# Fitting a nanobody to the loops of a TusA family sulfurtransferase

How can a binder grip a surface made mostly of loops, where prolines and leucines lie among small polar residues and an acidic side chain? It has to cover the nonpolar patches while leaving polar groups a partner or access to water. This is the problem posed by the target, a sulfurtransferase TusA family protein from Oceanospirillales.

Target sequence: MNKQPLSLEGATLPFWRYCSGEQQVIEFDSTGCECPLPMMNAMAGLERIARTGETLVMINGFEPQGLYERVRGCFAWRVEALDERRVMVVFTACDGCESHDFSDRYCKGG

Starting nanobody: EVQLVESGGGLVQAGGSLRLSCVASGIELNDNAMAWYRQPPGNERDWVATIVNGDTYYADSVKGRFTVSRDNAKNTLYLQMNSLEPEDTATYYCWDPENAIWGQGTLVTVSS

Structure prediction before any mutation:
């Protein structure tokens, strides 16, 4: 897979972009990162895919339940075990969610 | 041309200290997010520490022993590593998410 670095506003972790079949994917890995880094980067990625129609892949040490609560209704997601310590969460935007409020990017109160 | 250059690595005995530097050129660090990663021999690159807007965050394995900081006048990111353990042996990289660039790395070897 020919992953290319992606400069993304609001991101603090490395993002990568690539094609998987006909899908354009952006990806980051927040495994082992302290709160709020997983949330900050996920929201930056979600804000982008809401505009572009790309797929966001989030690799993390656990399922980010607080994130799901913040984005329910505007994004669909599926979860796969990547290995014994990591999960892969795959997000896609629902129609009409470009105006979603992405400003709540910290782990405070989930 | 935007570049990040790490330095300060070397061989140190367990319990010792090192201070790594990452000098940026072609950009100003200001209050932008910057991070340290490390790649232990034969392993993937792991997150170590991040500084953003003066706030600092650390991996559990280094919390209390490592301190990330920056000096904007010198356009330099630092990692102060205290109470070093053999498990800290790795090539250390700085990362600039705004420009999506890595430094070249500096090797730290901690002997017991």
């Amino acid at each position: 897979m020919n992953k290319q670095p992606l400069s993304l506003e609001g991101a603090t972790l490395p993002f990568w972009r690539y094609c998987s079949g006909e899908q354009q994917v952006i990806e980051f890995d927040s495994t082992g990162c302290e709160c709020p880094l997983p949330m900050m980067n996920a929201m930056a990625g979600l804000e982008r895919i809401a505009r572009t129609g790309e797929t966001l892949v989030m690799i993390n040490g656990f399922e980010p339940q607080g994130l799901y609560e913040r984005v329910r209704g505007c994004f669909a997601w599926r979860v796969e075990a990547l290995d014994e310590r990591r999960v892969m969460v795959v997000f896609t935007a629902c129609d009409g969610c470009e105006s979603h409020d992405f400003s709540d990017r910290y782990c405070k109160g989930g | 041309e935007v570049q990040l250059v790490e330095s300060g690595g070397g061989l140190v005995q367990a319990g010792g200290s090192l201070r790594l530097s990452c000098v940026a050129s072609g950009i100003e660090l200001n209050d932008n997010a910057m991070a340290w990663y490390r790649q232990p021999p034969g392993n993937e690159r792991d997150w170590v520490a991040t500084i953003v807007n003066g706030d600092t965050y650390y991996a559990d394995s280094v919390k209390g022993r490592f301190t990330v900081s920056r000096d904007n006048a010198k356009n330099t990111l630092y990692l102060q590593m205290n109470s070093l353990e053999p498990e800290d042996t790795a090539t250390y990289y700085c990362w600039d998410p705004e420009n999506a660039i890595w430094g070249q790395g500096t090797l730290v070897t901690v002997s017991s």

Residues are numbered sequentially along each chain, not by an antibody scheme. All structures and outcomes here are computed rather than measured, and they may be mistaken. Mutations are always in the binder, and each variant is built on and compared with the best design so far, called the incumbent.

## Y57R and E98N

The binder's Y57, in CDR2, rests against target E34, P36 and L37. Its E98, in CDR3, hydrogen-bonds through its backbone to target S7. Does this pair of mutations strengthen, weaken or preserve binding?

It weakens binding, by this estimate. The variant has no reliable modelled pose, so its contacts are unknown. Losing the tyrosine ring may be responsible, but the two mutations are not separated here.

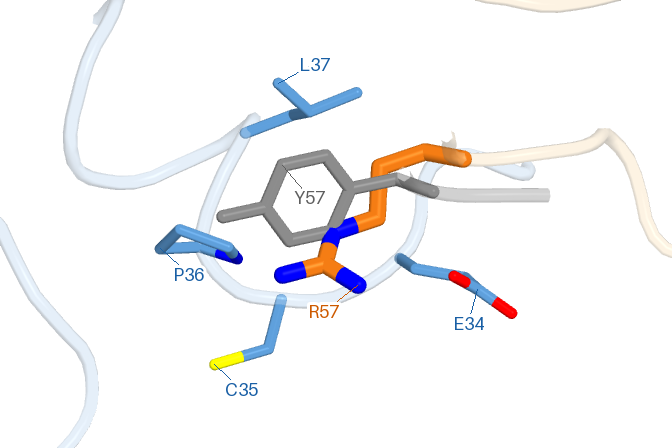
Y57R beside target E34, C35, P36 and L37, with the old side chain gray, the new one orange and target residues blue. Only one of the repeated predictions is pictured each time, with dashes for its possible hydrogen bonds; the text follows the consensus of the predictions, so the two can differ.

## T50I, Y58V and A100P

In CDR2, T50 touches target L37 and the backbone of Y58 bonds to target E34. In CDR3, A100 touches target S7. Do these mutations make the association less stable?

Yes, it is predicted to be less stable, and the binding geometry becomes uncertain. Isoleucine could crowd L37, or proline could distort CDR3, but neither is tested alone.

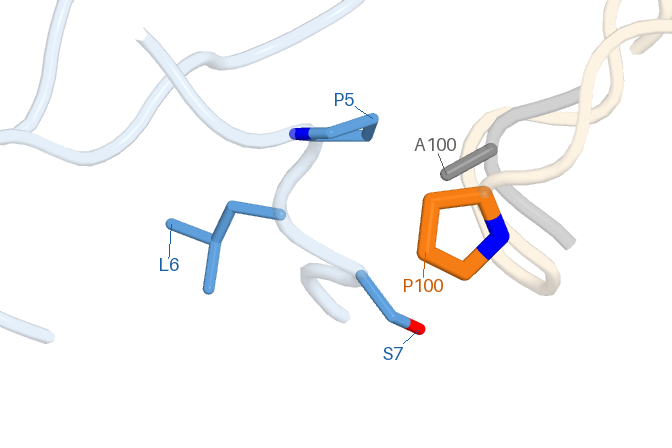
A100P near target P5, L6 and S7.

## M34Q and E98K

The binder's M34, in CDR1, has no consistent contact with the target, while E98 makes the backbone bond to S7. Does this variant lose affinity?

No, it is predicted to gain affinity and becomes the incumbent. Q34 also lacks a consistent contact and K98 keeps the same bond, so the contacts do not explain the gain. Removing a negative charge might help, as might a change within the nanobody.

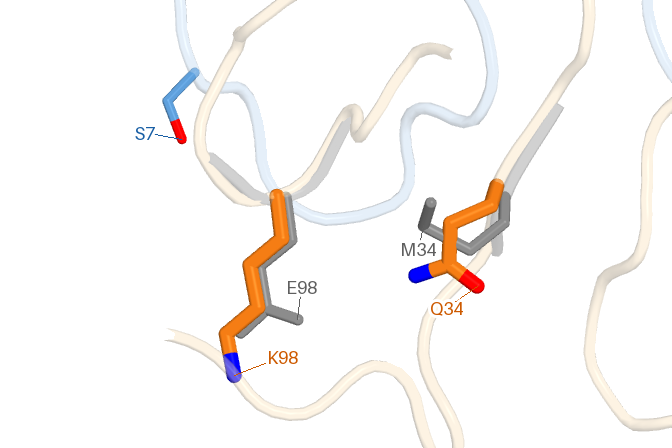
E98K and M34Q, with target S7.

## Y57L and W95V

Y57 covers target E34, P36 and L37, and W95 in CDR3 lies against target L13 and P14. With both mutated, how well does the nanobody bind?

Much less well, the model suggests, and no trustworthy pose emerges. Leucine and valine are hydrophobic, but they probably cannot cover as much surface as the two aromatic side chains.

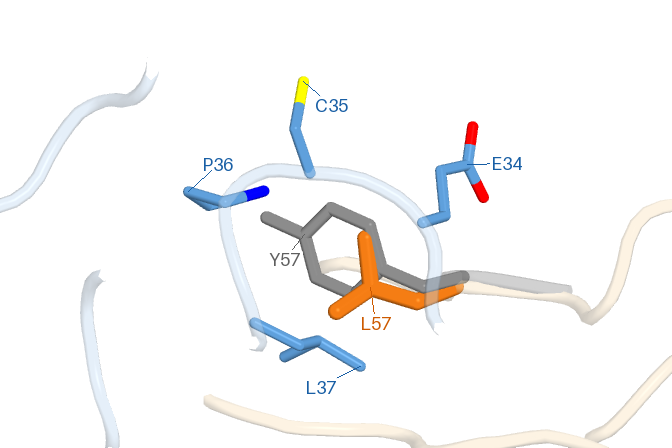
Y57L near target E34, C35, P36 and L37, with the variant overlaid on the earlier design's pose.

## A33H and Y58N

The binder's A33, in CDR1, sits against target T12, and Y58 bonds to E34 through its backbone. What is the expected outcome relative to the incumbent?

Binding is likely to be severely impaired, with no dependable placement on the target. Histidine may be too large for the space beside T12, although asparagine could also contribute.

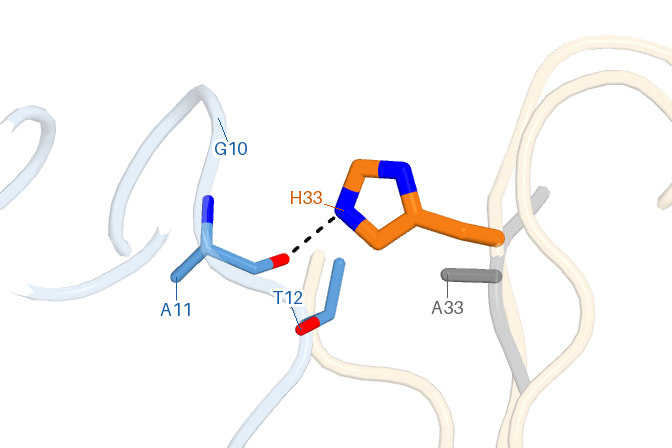
A33H beside target G10, A11 and T12.

## V52F

V52, in CDR2, only grazes target T12. Does phenylalanine here strengthen, weaken or preserve binding?

It weakens the predicted binding and leaves the pose unresolved. As the sole mutation, it carries the blame. A light contact need not mean spare room, and the ring may simply not fit.

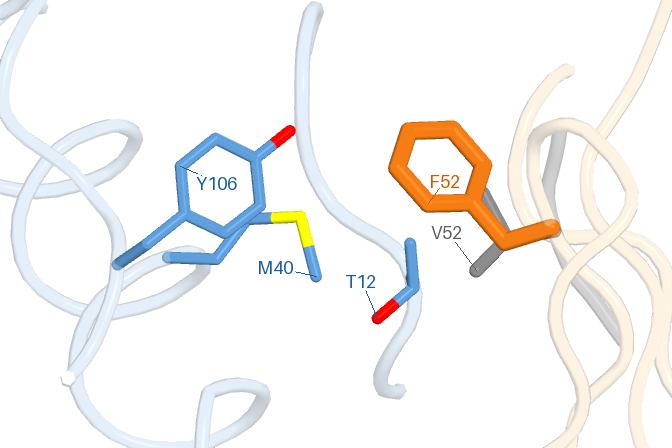
V52F with target T12, M40 and Y106.

## E28T

E28, in CDR1, makes no lasting contact with the target. Does threonine make the association less stable?

No, computed stability is about the same, and the incumbent stays. T28 has no lasting contact either, which suggests that this position and its charge matter little to the interface.

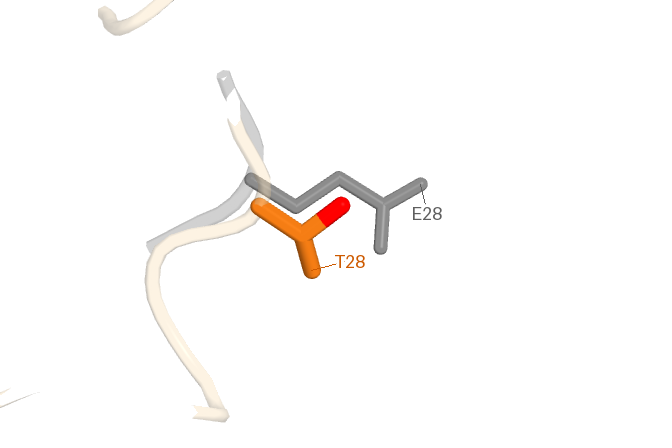
E28T, with no target residue close enough to be drawn.

## Y58R

Y58 contributes its backbone hydrogen bond to target E34. Does the arginine variant lose affinity?

No, predicted affinity is roughly preserved, though the mutation is not adopted. R58 makes the same bond, with no salt bridge to E34 appearing. A main-chain interaction can survive a very different side chain.

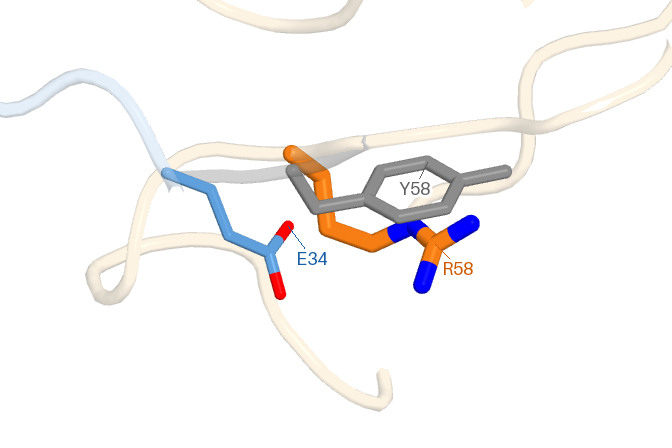
Y58R beside target E34.

## T50G, V52L and Y57S

These CDR2 positions all meet the target: T50 at L37, V52 faintly at T12, and Y57 at E34, P36 and L37. After these mutations, how well does the nanobody bind?

Probably less well, and the model cannot place it with confidence. Glycine and serine remove much of the surface facing L37, while leucine adds bulk near T12. Any of the three could matter.

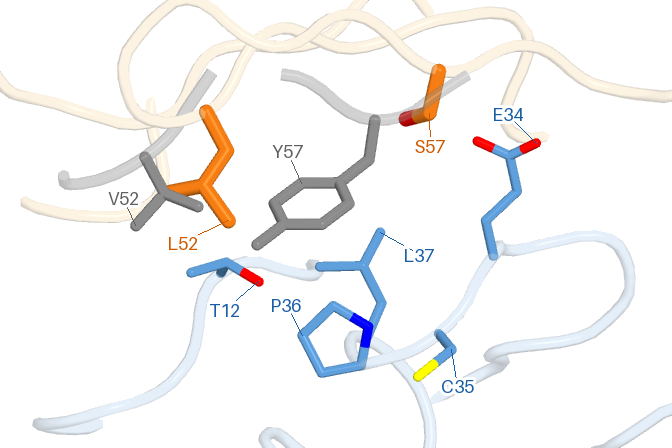
Y57S and V52L, with target T12, E34, C35, P36 and L37.

## Y57R, Y58A and P97R

Y57 and Y58 engage the target's E34 to L37 segment, while P97 in CDR3 rests on target A11 and T12. What is expected relative to the incumbent?

Binding is likely to be far poorer, with no credible pose. Two separate contact patches change together, so the loss cannot be assigned to one.

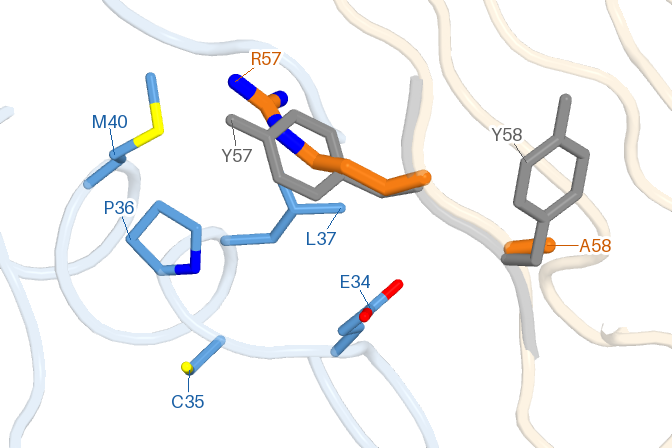
Y57R and Y58A near target E34, C35, P36, L37 and M40, with the variant overlaid on the earlier design's pose.

## Y57R

Here the only change is to the tyrosine covering target E34, P36 and L37. Does arginine strengthen, weaken or preserve binding?

It greatly weakens binding, by this estimate, and the pose is again uncertain. Arginine could in principle pair with E34, but a flexible, charged chain seems a poor substitute for a flat ring against proline and leucine. This mutation could account for the losses in both earlier variants containing it.

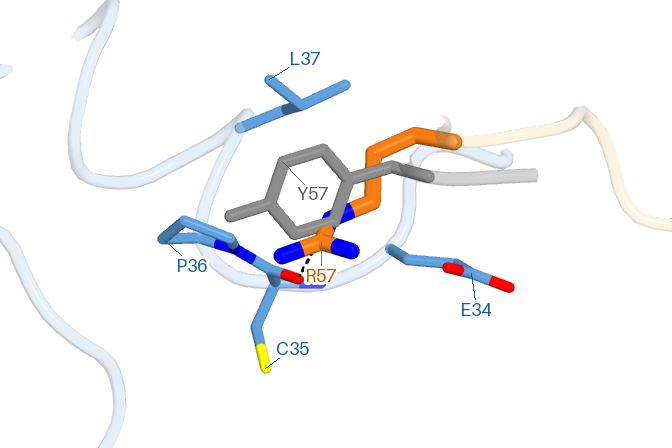
Y57R with target E34, C35, P36 and L37.

## A33Y, T50S and Y57Q

The binder's A33 touches target T12, while T50 and Y57 both touch target L37. Do these mutations make the association less stable?

Yes, it is predicted to be far less stable, and no clear binding mode remains. Tyrosine may crowd T12, while serine and glutamine offer L37 less nonpolar surface. Their separate effects are unknown.

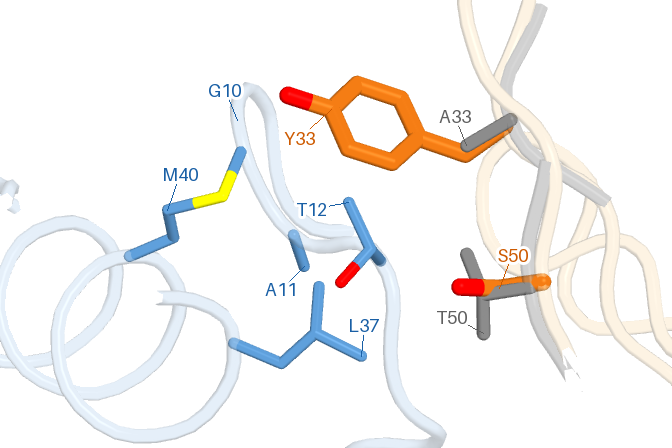
A33Y and T50S near target G10, A11, T12, L37 and M40, with the variant overlaid on the earlier design's pose.

## Y58L, P97D and K98S

Y58 and K98 make backbone bonds to target E34 and S7 respectively, and P97 lies against target A11 and T12. Does this variant lose affinity?

No, it gains predicted affinity and becomes the incumbent. L58 and S98 keep both bonds. D97 touches A11, no longer rests on T12, and adds a backbone bond to S7. Elsewhere, W95 now reaches target T12, and A100 reaches target P5 and L6.

Unlike proline, aspartate has a backbone NH and more freedom to bend, which may let CDR3 settle against the target. No mutation can be credited individually, however.

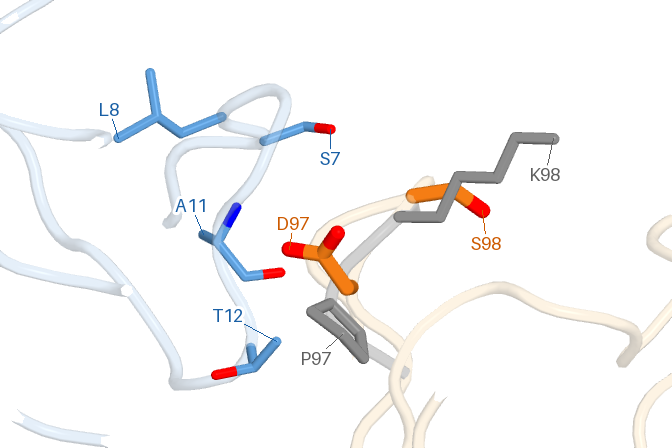
P97D and K98S, with target S7, L8, A11 and T12.

## Y57L and L58Y

Y57 still covers target E34, P36 and L37, and L58 bonds to E34. With their side chains exchanged, how well does the nanobody bind?

Probably much less well, and the modelled pose is unreliable. Earlier incumbents carry tyrosine at 58, so suspicion falls on Y57L. A neighbouring ring apparently cannot stand in for the one at 57.

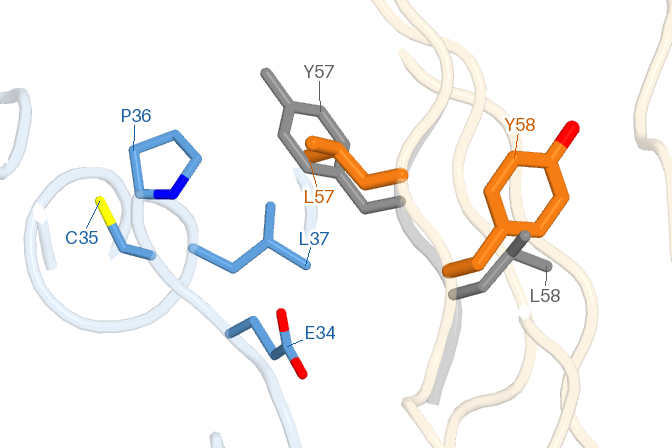
Y57L and L58Y beside target E34, C35, P36 and L37.

## T50V, Y57K and L58T

T50 now only brushes target T12, L13 and L37, while Y57 and L58 retain their contacts around E34. What is the expected outcome of mutating all three?

Binding is likely to be heavily impaired, with no well-defined pose. Lysine at 57 plausibly shares arginine's shortcomings, though the other mutations may add to the loss.

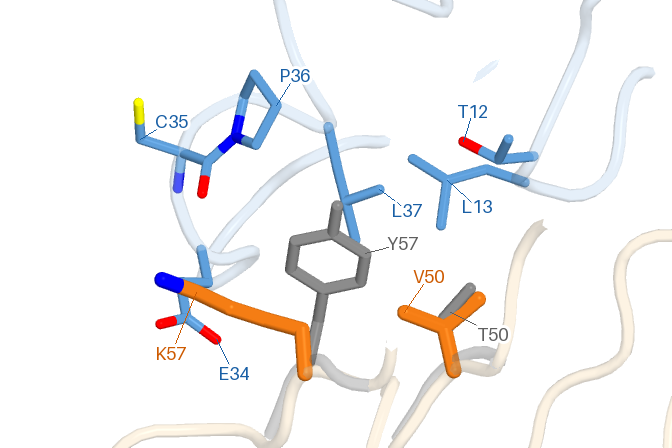
Y57K and T50V near target T12, L13, E34, C35, P36 and L37, with the variant overlaid on the earlier design's pose.

## Y57W, L58W and A100S

Y57 and L58 meet the target's E34 to L37 segment, and A100 lies along target P5, L6 and S7. Do these mutations strengthen, weaken or preserve binding?

They sharply weaken predicted binding, and the variant cannot be placed reliably. Position 57 stays aromatic, but adjacent tryptophans may be too bulky, and serine makes position 100 more polar.

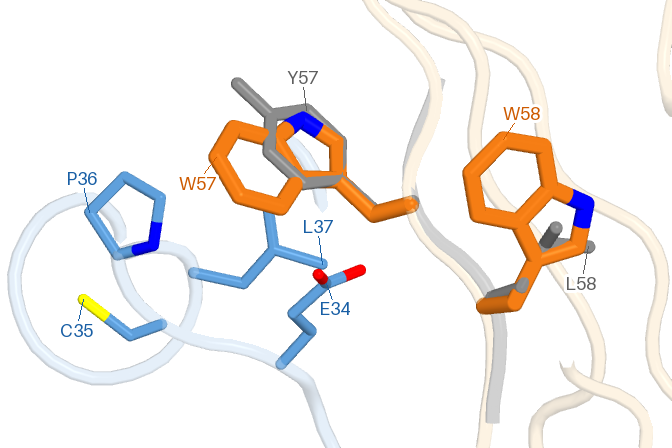
Y57W and L58W near target E34, C35, P36 and L37, with the variant overlaid on the earlier design's pose.

## D97S

D97 touches target A11 and bonds through its backbone to target S7. Does serine make the association less stable?

No, it is predicted to be much more stable, and this variant becomes the incumbent. S97 only skims S7 and A11, so added contact at this position does not explain the gain. Serine may keep the loop's freedom while avoiding the cost of partly burying an unpaired charge.

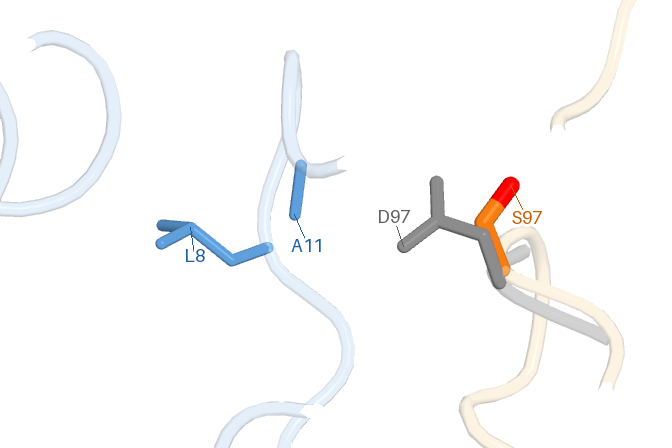
D97S near target L8 and A11.

## Y57F, W95F and A100I

Y57 covers target E34, P36 and L37, W95 spans target T12, L13 and P14, and A100 meets target P5, L6 and S7. Does this variant lose affinity?

Yes, predicted affinity falls and the incumbent stays, although a pose is retained. F57 and I100 keep their predecessors' partners, but F95 misses T12 and the binder's W102 loses target W16. S97 gains contact with T12 and a hydrogen bond to the backbone of A11.

Phenylalanine thus seems able to fill the role of Y57, while the smaller ring at 95 may loosen the packing. Neither inference is tested alone.

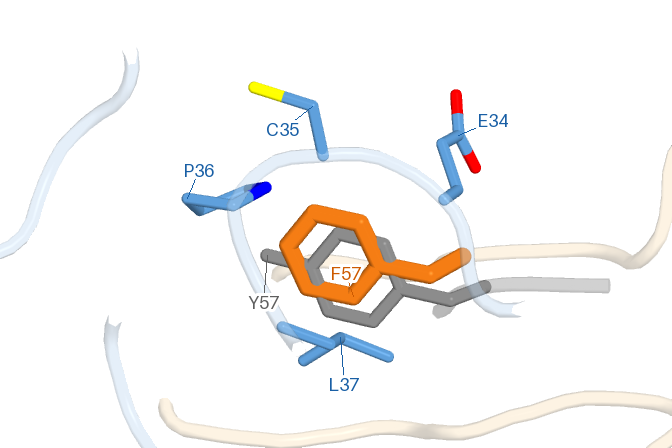
Y57F beside target E34, C35, P36 and L37.

## What the target asks of a binder

The best design is the D97S variant, which carries M34Q, Y58L, P97S and E98S relative to the start. It is predicted to bind far better than the starting nanobody, with a confidently modelled interface.

Final sequence: EVQLVESGGGLVQAGGSLRLSCVASGIELNDNAQAWYRQPPGNERDWVATIVNGDTYLADSVKGRFTVSRDNAKNTLYLQMNSLEPEDTATYYCWDSSNAIWGQGTLVTVSS

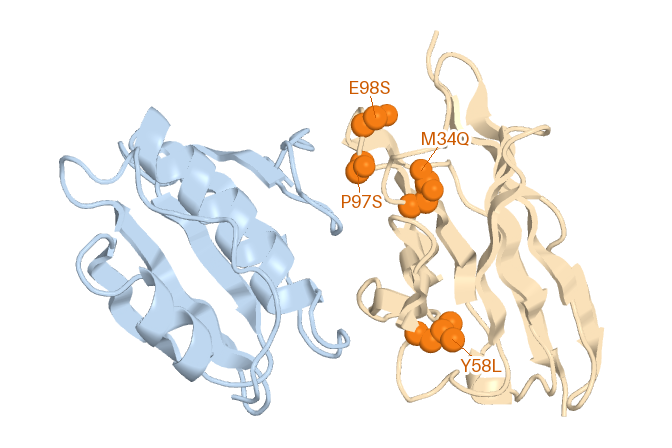
The whole final complex, with the target pale blue, the binder pale orange and side chains that differ from the start as orange spheres.

The predictions favor aromatic cover on two patches. On one, the binder's Y57 lies over target E34, P36 and L37, beside framework W47 on target G32, C33 and L37. Every variant that replaces Y57 fares worse, and only the one with phenylalanine keeps a reliable pose. On the other patch, W95 spans target T12 to P14, with binder Y37 and W102 also meeting P14.

Around these patches, the predictions favor compact residues: A33 and V52 against target T12, T50 against L37, and A100 along P5 to S7. Only at 52 is added bulk tested alone. Binder positions 58 and 98 use their backbones to bond to E34 and S7 and accept several side chains, while small, neutral serine is favored over aspartate at 97. Framework K63 and E44 form salt bridges with target E34 and R86, though neither is varied.

The main things to avoid, by these predictions, are a charged or non-aromatic replacement for Y57, a smaller side chain at 95, extra bulk beside target T12, and a negative charge at 97.